Substitutions in a minibinder against Rof

The starting design is a helical minibinder of 67 residues, modelled against Rof, a transcriptional antiterminator from Gammaproteobacteria.

Starting design: DEFARLLRLAITRFEANGGNRSAYEEVIELLEELIQEDRESAPLLARVAVEFRRYWKRRKRAEAANQ

Target: MMSCDQHDYIEIACTFRYPVRLTLKSGDIIEGKALDTQRNEARQECIKLALAGEEIFVVLDEITRMEASVDNPHFQVVSFG

This is the structural model for those sequences.
């Protein structure tokens, strides 16, 4: 599903804690600051985001698109199709 | 090679500053500053930062396993 290169962009976003806009397979959009990755109890890899003073987890396999909300030298939009 | 040299320097600085979360965050901040100073080196420095974060996470897992 997610390639090594696509996973690297997730890692970059978490390493530098970029604000990102995620588009999910459902069509839902979630915006937050990338904090880290971790697996849930089902062994699915998730990205942890900070938004509205809370932390949420999004399963990586559910993401179709990640957009950086700040200009940066590494990426602007990444597609995970 | 330059990637390996920079990664070793990042780890060395991290260890010299106590090898804790604060030391990790300081190294990441330094790498981000270097990227701002030399945008042409951004791909290399980003690789260093990502691999250094992976090293930090492996170290944290090893410490947990010893407890």
């Amino acid at each position: 599903m997610m390639s090594c290169d696509q996973h690297d962009y997730i890692e970059i976003a978490c390493t530098f804690r970029y604000p990102v806009r995620l588009t999910l397979k459902s069509g839902d959009i979630i915006e937050g600051k990338a904090l880290d990755t971790q697996r849930n109890e089902a062994r699915q890899e998730c990205i942890k985001l900070a938004l509205a003073g809370e932390e949420i987890f999004v399963v990586l396999d559910e993401i179709t698109r990640m957009e950086a909300s700040v200009d940066n030298p590494h990426f602007q939009v990444v597609s995970f199709g | 090679d330059e990637f390996a040299r920079l990664l070793r320097l990042a780890i060395t600085r991290f260890e010299a500053n106590g090898g804790n979360r604060s030391a990790y965050e300081e190294v990441i901040e330094l790498l981000e500053e270097l990227i701002q100073e030399d945008r042409e080196s951004a791909p290399l420095l980003a690789r260093v930062a990502v691999e250094f974060r992976r090293y930090w996470k492996r170290r944290k897992r090893a410490e947990a396993a010893n407890q």

Structures and binding changes alike are computed, not measured. Binder I28, E32 and I35 on helix 2 and A49 on helix 3 surround target F16. Further along helix 3, R53, R54 and K57 meet the target's acidic D8, E11 and D36. Each round alters the baseline, meaning the best binder so far.

Round 1. Problem: A4, on helix 1, has no steady target contact, while R53 forms salt bridges with target E11 and D36 and touches T15. Would A4→M/R53→Y hurt binding? Solution: Yes, it is predicted to hurt badly, and the baseline stays. Y53 lies against target E11, C14 and T15 and hydrogen-bonds to D36 and the T37 backbone. These contacts may not repay the loss of arginine's charge, though the two substitutions are not separated.

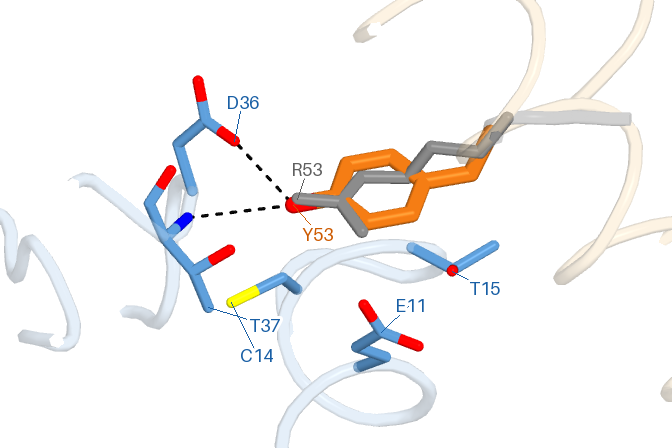
R53→Y beside target E11, C14, T15, D36 and T37, with the old side chain gray, the new one orange and target residues blue. Throughout, dashed lines are the polar contacts of just the one model drawn; the text goes by what most predictions agree on, which may be fewer bonds.

Round 2. Problem: On helix 3, A46 grazes target F16 and H74, and A49 rests against F16. What happens to affinity with A46→R/A49→R? Solution: Predicted affinity falls sharply, and the pair is dropped. The binder cannot be placed reliably, perhaps because long, charged side chains do not fit so near the target's phenyl ring.

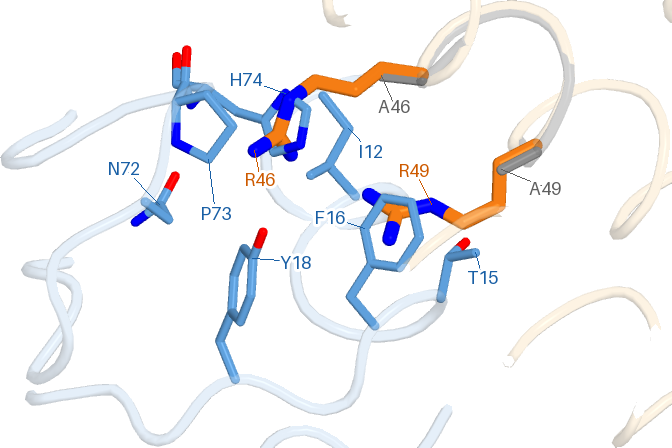
A46→R/A49→R laid onto the earlier design's pose, near target I12, F16 and H74.

Round 3. Problem: L31, on helix 2, makes no lasting target contact, and R53 pairs with target E11 and D36. Up, down or flat: how does L31→I/R53→W affect binding? Solution: Up, in the prediction, and this becomes the baseline. W53 spreads across target E11, C14, T15 and D36, while I31 stays off the interface. Binder R54 gains a salt bridge to target E11, and binder I35 leaves target F16. The broad indole may cover this patch well while its neighbour supplies charge, but I31 could also contribute.

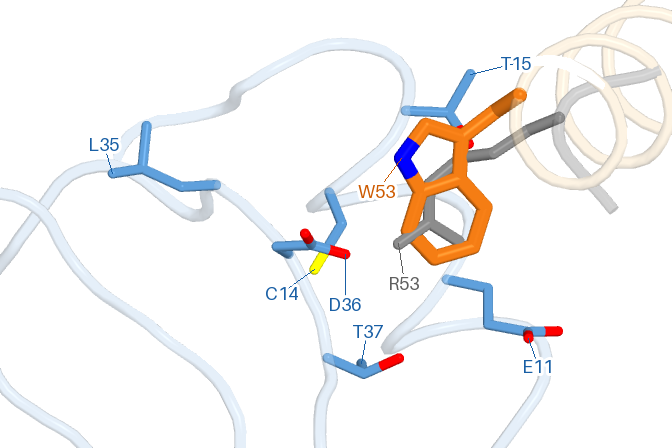
R53→W among target E11, C14, T15 and D36.

Round 4. Problem: Neither G19, in a loop, nor E63, on helix 3, steadily touches the target. What is the binding verdict on G19→S/E63→R? Solution: Indifferent, with no real change predicted, so the baseline stands. Neither new residue engages the target, which probably explains the result.

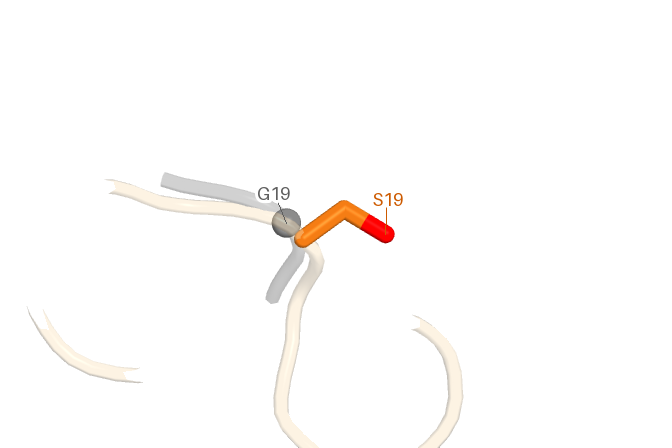
G19→S, with no target residue close enough to draw.

Round 5. Problem: On helix 3, R39 leans on target P73, and W53 covers target E11, C14, T15 and D36. Would R39→I/W53→Y hurt binding? Solution: Yes, a large loss is predicted, and neither is kept. I39 still touches P73. Y53 retains C14 and T15 and hydrogen-bonds to target D36 and the T37 backbone, but loses E11. Both tyrosine variants fare poorly, suggesting that an aromatic ring alone is insufficient, although each carries another substitution.

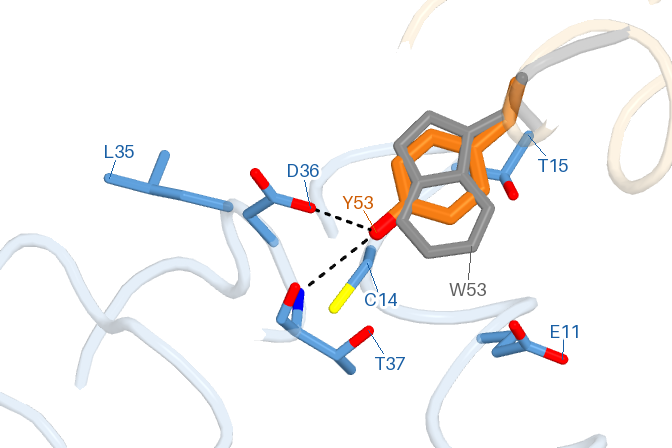
W53→Y near target E11, C14, T15, D36 and T37.

Round 6. Problem: W53 covers the same patch, and neighbouring R54 pairs with target E11. What happens to affinity with W53→K/R54→H? Solution: Computed affinity falls, and the baseline holds. K53 touches target T15 and forms a salt bridge with D36, while H54 only brushes E11. Binder K57 loses a hydrogen bond to target T37. Reduced coverage and the missing E11 salt bridge may both matter.

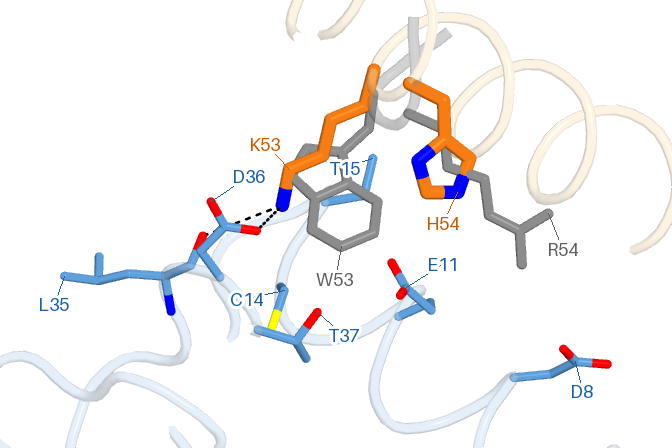
W53→K/R54→H near target D8, E11, T15 and D36.

Round 7. Problem: E15, on helix 1, has no steady target contact, and R21, on helix 2, sits near the likewise positive target R17. Up, down or flat for E15→V/R21→E? Solution: Predicted binding goes up, and both join the baseline. Binder E21 and E25 form salt bridges with R17, while binder Y24 settles against it and hydrogen-bonds to the target's T15 backbone. V15 stays off the interface. Turning repulsion into attraction is the likely reason, though R21→E is not tested alone.

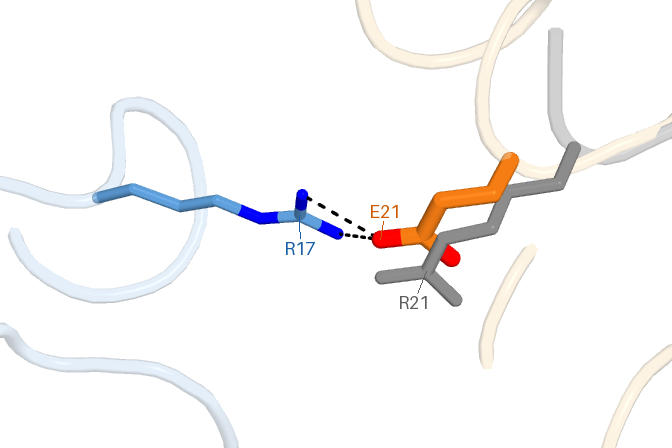
R21→E beside target R17.

Round 8. Problem: On helix 3, R54 pairs with target E11, while K57 pairs with target D36 and hydrogen-bonds to T37. What is the verdict on R54→N/K57→Y? Solution: Unfavorable, with much weaker binding predicted, so both are discarded. No dependable bound arrangement emerges. Removing two positive charges opposite an acidic surface is a plausible cause.

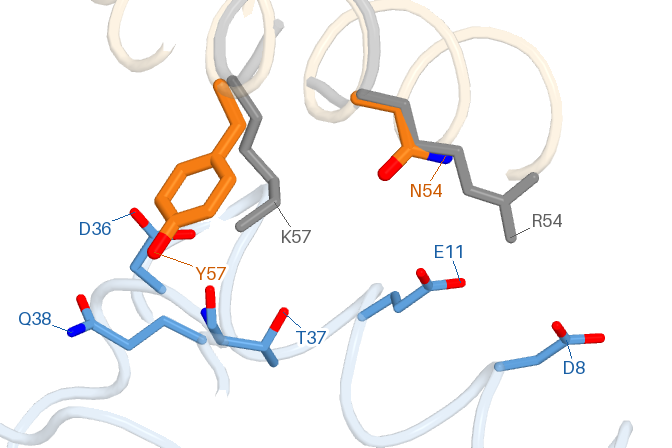
R54→N/K57→Y laid onto the earlier design's pose, near target D8, E11, D36 and T37.

Round 9. Problem: Binder W53 and K57 both meet target D36, through close packing and a salt bridge respectively. Would W53→H/K57→D hurt binding? Solution: Yes, severely in the prediction, and the baseline remains. The binder's placement becomes uncertain. Histidine offers less surface than tryptophan, and aspartate would probably repel D36, so either could be responsible.

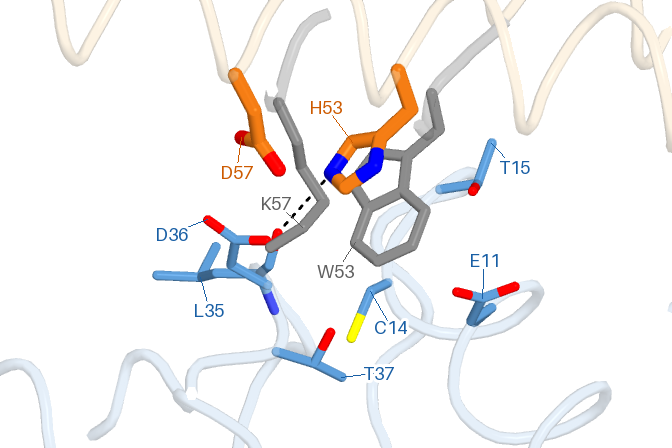
W53→H/K57→D near target E11, T15, D36 and T37.

Round 10. Problem: A10, on helix 1, lacks a steady target contact, while W53 spans target E11, C14, T15 and D36. What happens to affinity with A10→K/W53→R? Solution: Modelled affinity falls, and neither is retained. R53 regains its E11 and D36 salt bridges, touches T15 and hydrogen-bonds to target T37. However, binder Y24 loses its contacts, and binder K60 loses a salt bridge to D36. Together with round 3, this suggests that broad coverage suits position 53 better than charge.

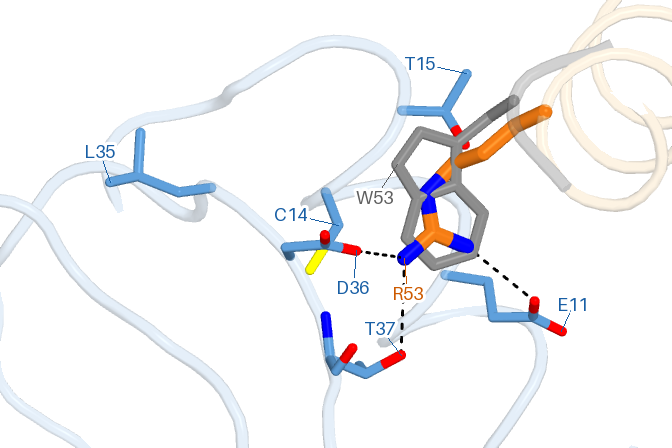
W53→R among target E11, C14, T15, D36 and T37.

Round 11. Problem: Y24, on helix 2, touches target R17 and hydrogen-bonds to the T15 backbone, while binder R39 rests on target P73. Up, down or flat for Y24→M/R39→P? Solution: Down by a wide predicted margin, leaving the baseline unchanged. M24 only skims R17, and P39 has no lasting contact. Methionine lacks tyrosine's ring and hydroxyl, and proline may disturb the start of helix 3, so both could be costly.

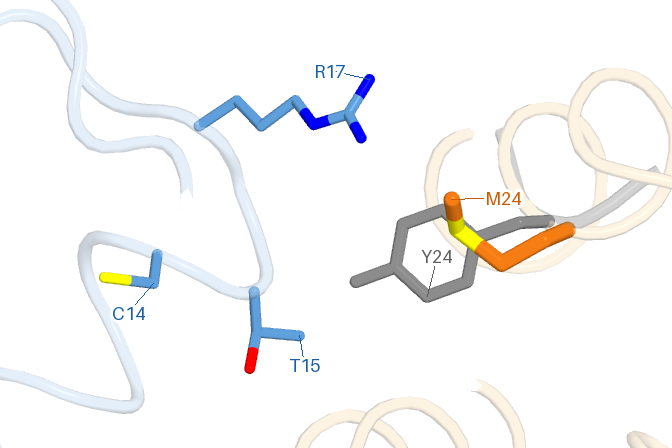
Y24→M near target C14, T15 and R17.

Round 12. Problem: On helix 3, A49 sits against target F16, and K60 pairs with target D36. What is the verdict on A49→Q/K60→R? Solution: Unfavorable, with far weaker binding expected, so the pair is set aside. The complex cannot be modelled with confidence. Since arginine preserves the charge at position 60, the likelier problem is a larger, polar glutamine crowding F16.

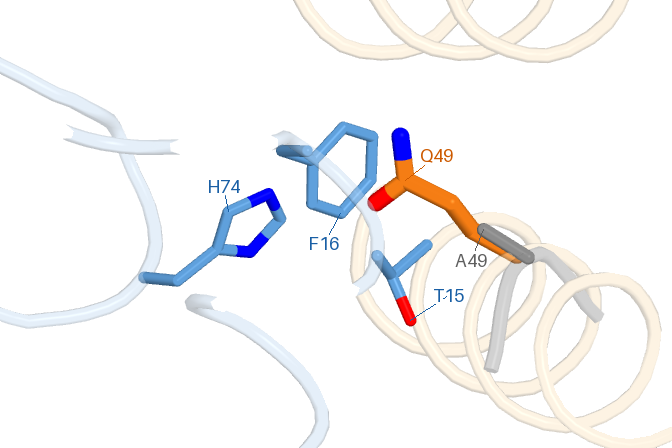
A49→Q laid onto the earlier design's pose, near target T15, F16 and H74.

Round 13. Problem: I28, on helix 2, presses against target F16, and A42, on helix 3, just reaches target H74. Would I28→Q/A42→H hurt binding? Solution: Yes, it is predicted to hurt greatly, and neither is adopted. No trustworthy placement is found. Glutamine may deprive F16 of a hydrophobic partner, though the added bulk of histidine could also interfere.

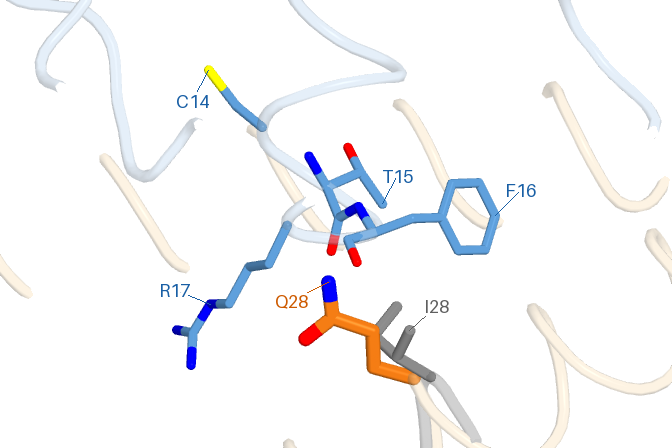
I28→Q laid onto the earlier design's pose, near target T15, F16 and R17.

Round 14. Problem: Binder A49 abuts target F16, and binder W53 covers the adjoining patch around target T15. What happens to affinity with A49→Y/W53→K? Solution: Predicted affinity falls steeply, and the baseline stays. The binder again has no reliable position. Tyrosine may be too large for alanine's space, while lysine probably gives up much of the indole's coverage.

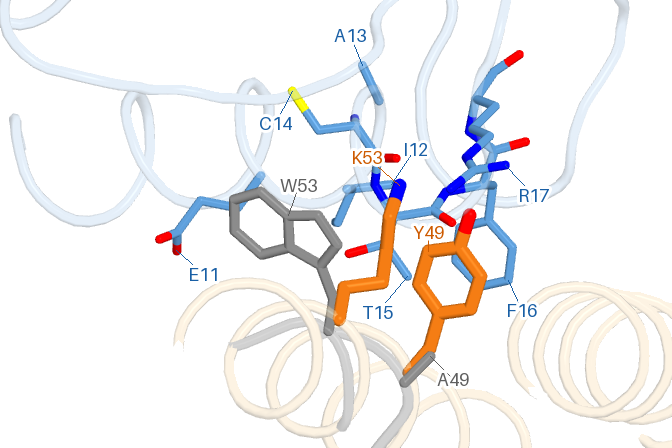
A49→Y/W53→K laid onto the earlier design's pose, near target E11, C14, T15 and F16.

Round 15. Problem: V27, on helix 2, makes no steady target contact, and K60 forms a salt bridge with target D36. Up, down or flat for V27→I/K60→R? Solution: Up, as computed, and both enter the baseline. R60 keeps the salt bridge, I27 stays off the interface, and binder E25 loses its pairing with target R17. The contacts do not explain the gain. Still, the tolerance for R60 points to A49→Q as the trouble in round 12.

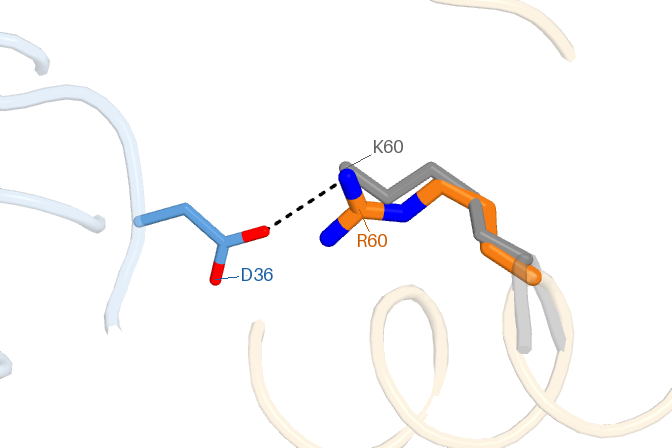
K60→R beside target D36.

Round 16. Problem: E25, on helix 2, now only grazes target R17, and A46, on helix 3, lightly meets target F16 and H74. What is the verdict on E25→A/A46→E? Solution: Unfavorable, with much weaker predicted binding, so neither is kept. A25 has no steady contact, while E46 touches target I12 and H74 and hydrogen-bonds to the latter. Binder E32 gains a hydrogen bond to target Y18, and binder V50 leaves target E11. Burying a charge beside hydrophobic residues, or removing one near R17, may outweigh the added contacts.

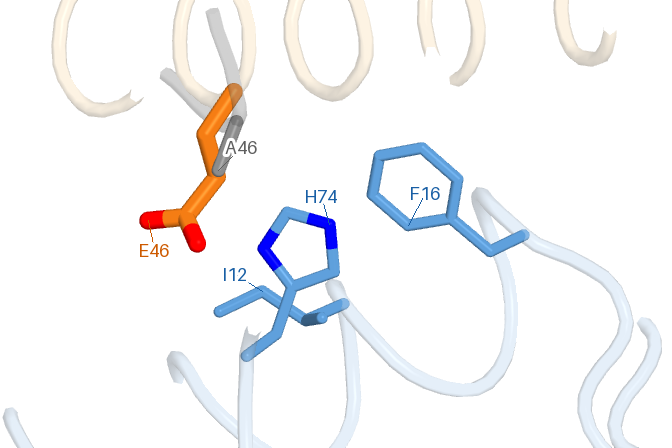
A46→E near target I12, F16 and H74.

The best design is the baseline from round 15, carrying E15→V/R21→E/V27→I/L31→I/R53→W/K60→R. It is predicted to bind far better than the start, and its interface is modelled with confidence.

Final design: DEFARLLRLAITRFVANGGNESAYEEIIELIEELIQEDRESAPLLARVAVEFWRYWKRRRRAEAANQ

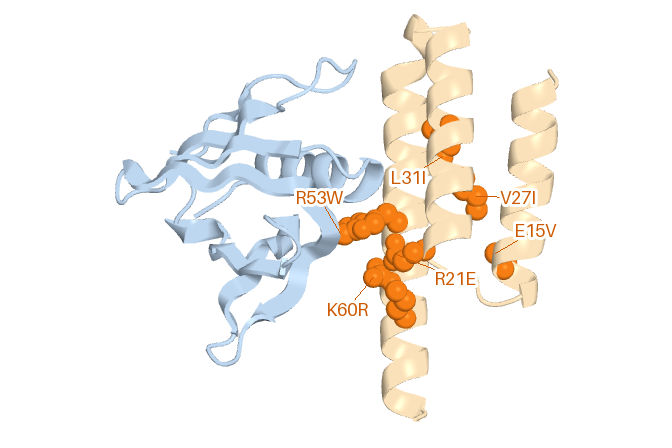
The whole final complex, with the target pale blue, the binder pale orange and side chains that differ from the start as orange spheres.

The predictions favor a binder that matches three features of Rof. Around target F16, they favor a close fit from hydrophobic binder I28 and small A46 and A49, with E32 alongside. Binder V50 extends this surface to target E11 and I12, and binder I35 to target P73. At target R17, they favor an acidic partner, binder E21, together with the ring of binder Y24, a residue that also hydrogen-bonds to the target's T15 backbone. Along the acidic surface, they favor a broad tryptophan at binder position 53, covering target E11, C14, T15 and D36, followed by positive side chains: binder R54 for target D8 and E11, and binder K57 and R60 for target D36.

Because the substitutions come in pairs, these single-position preferences are inferences. On the binder, the predictions argue against enlarging 46 or 49, making 28 polar, placing a positive charge at 21, replacing Y24 or W53, and removing the positive charges at 54 and 57.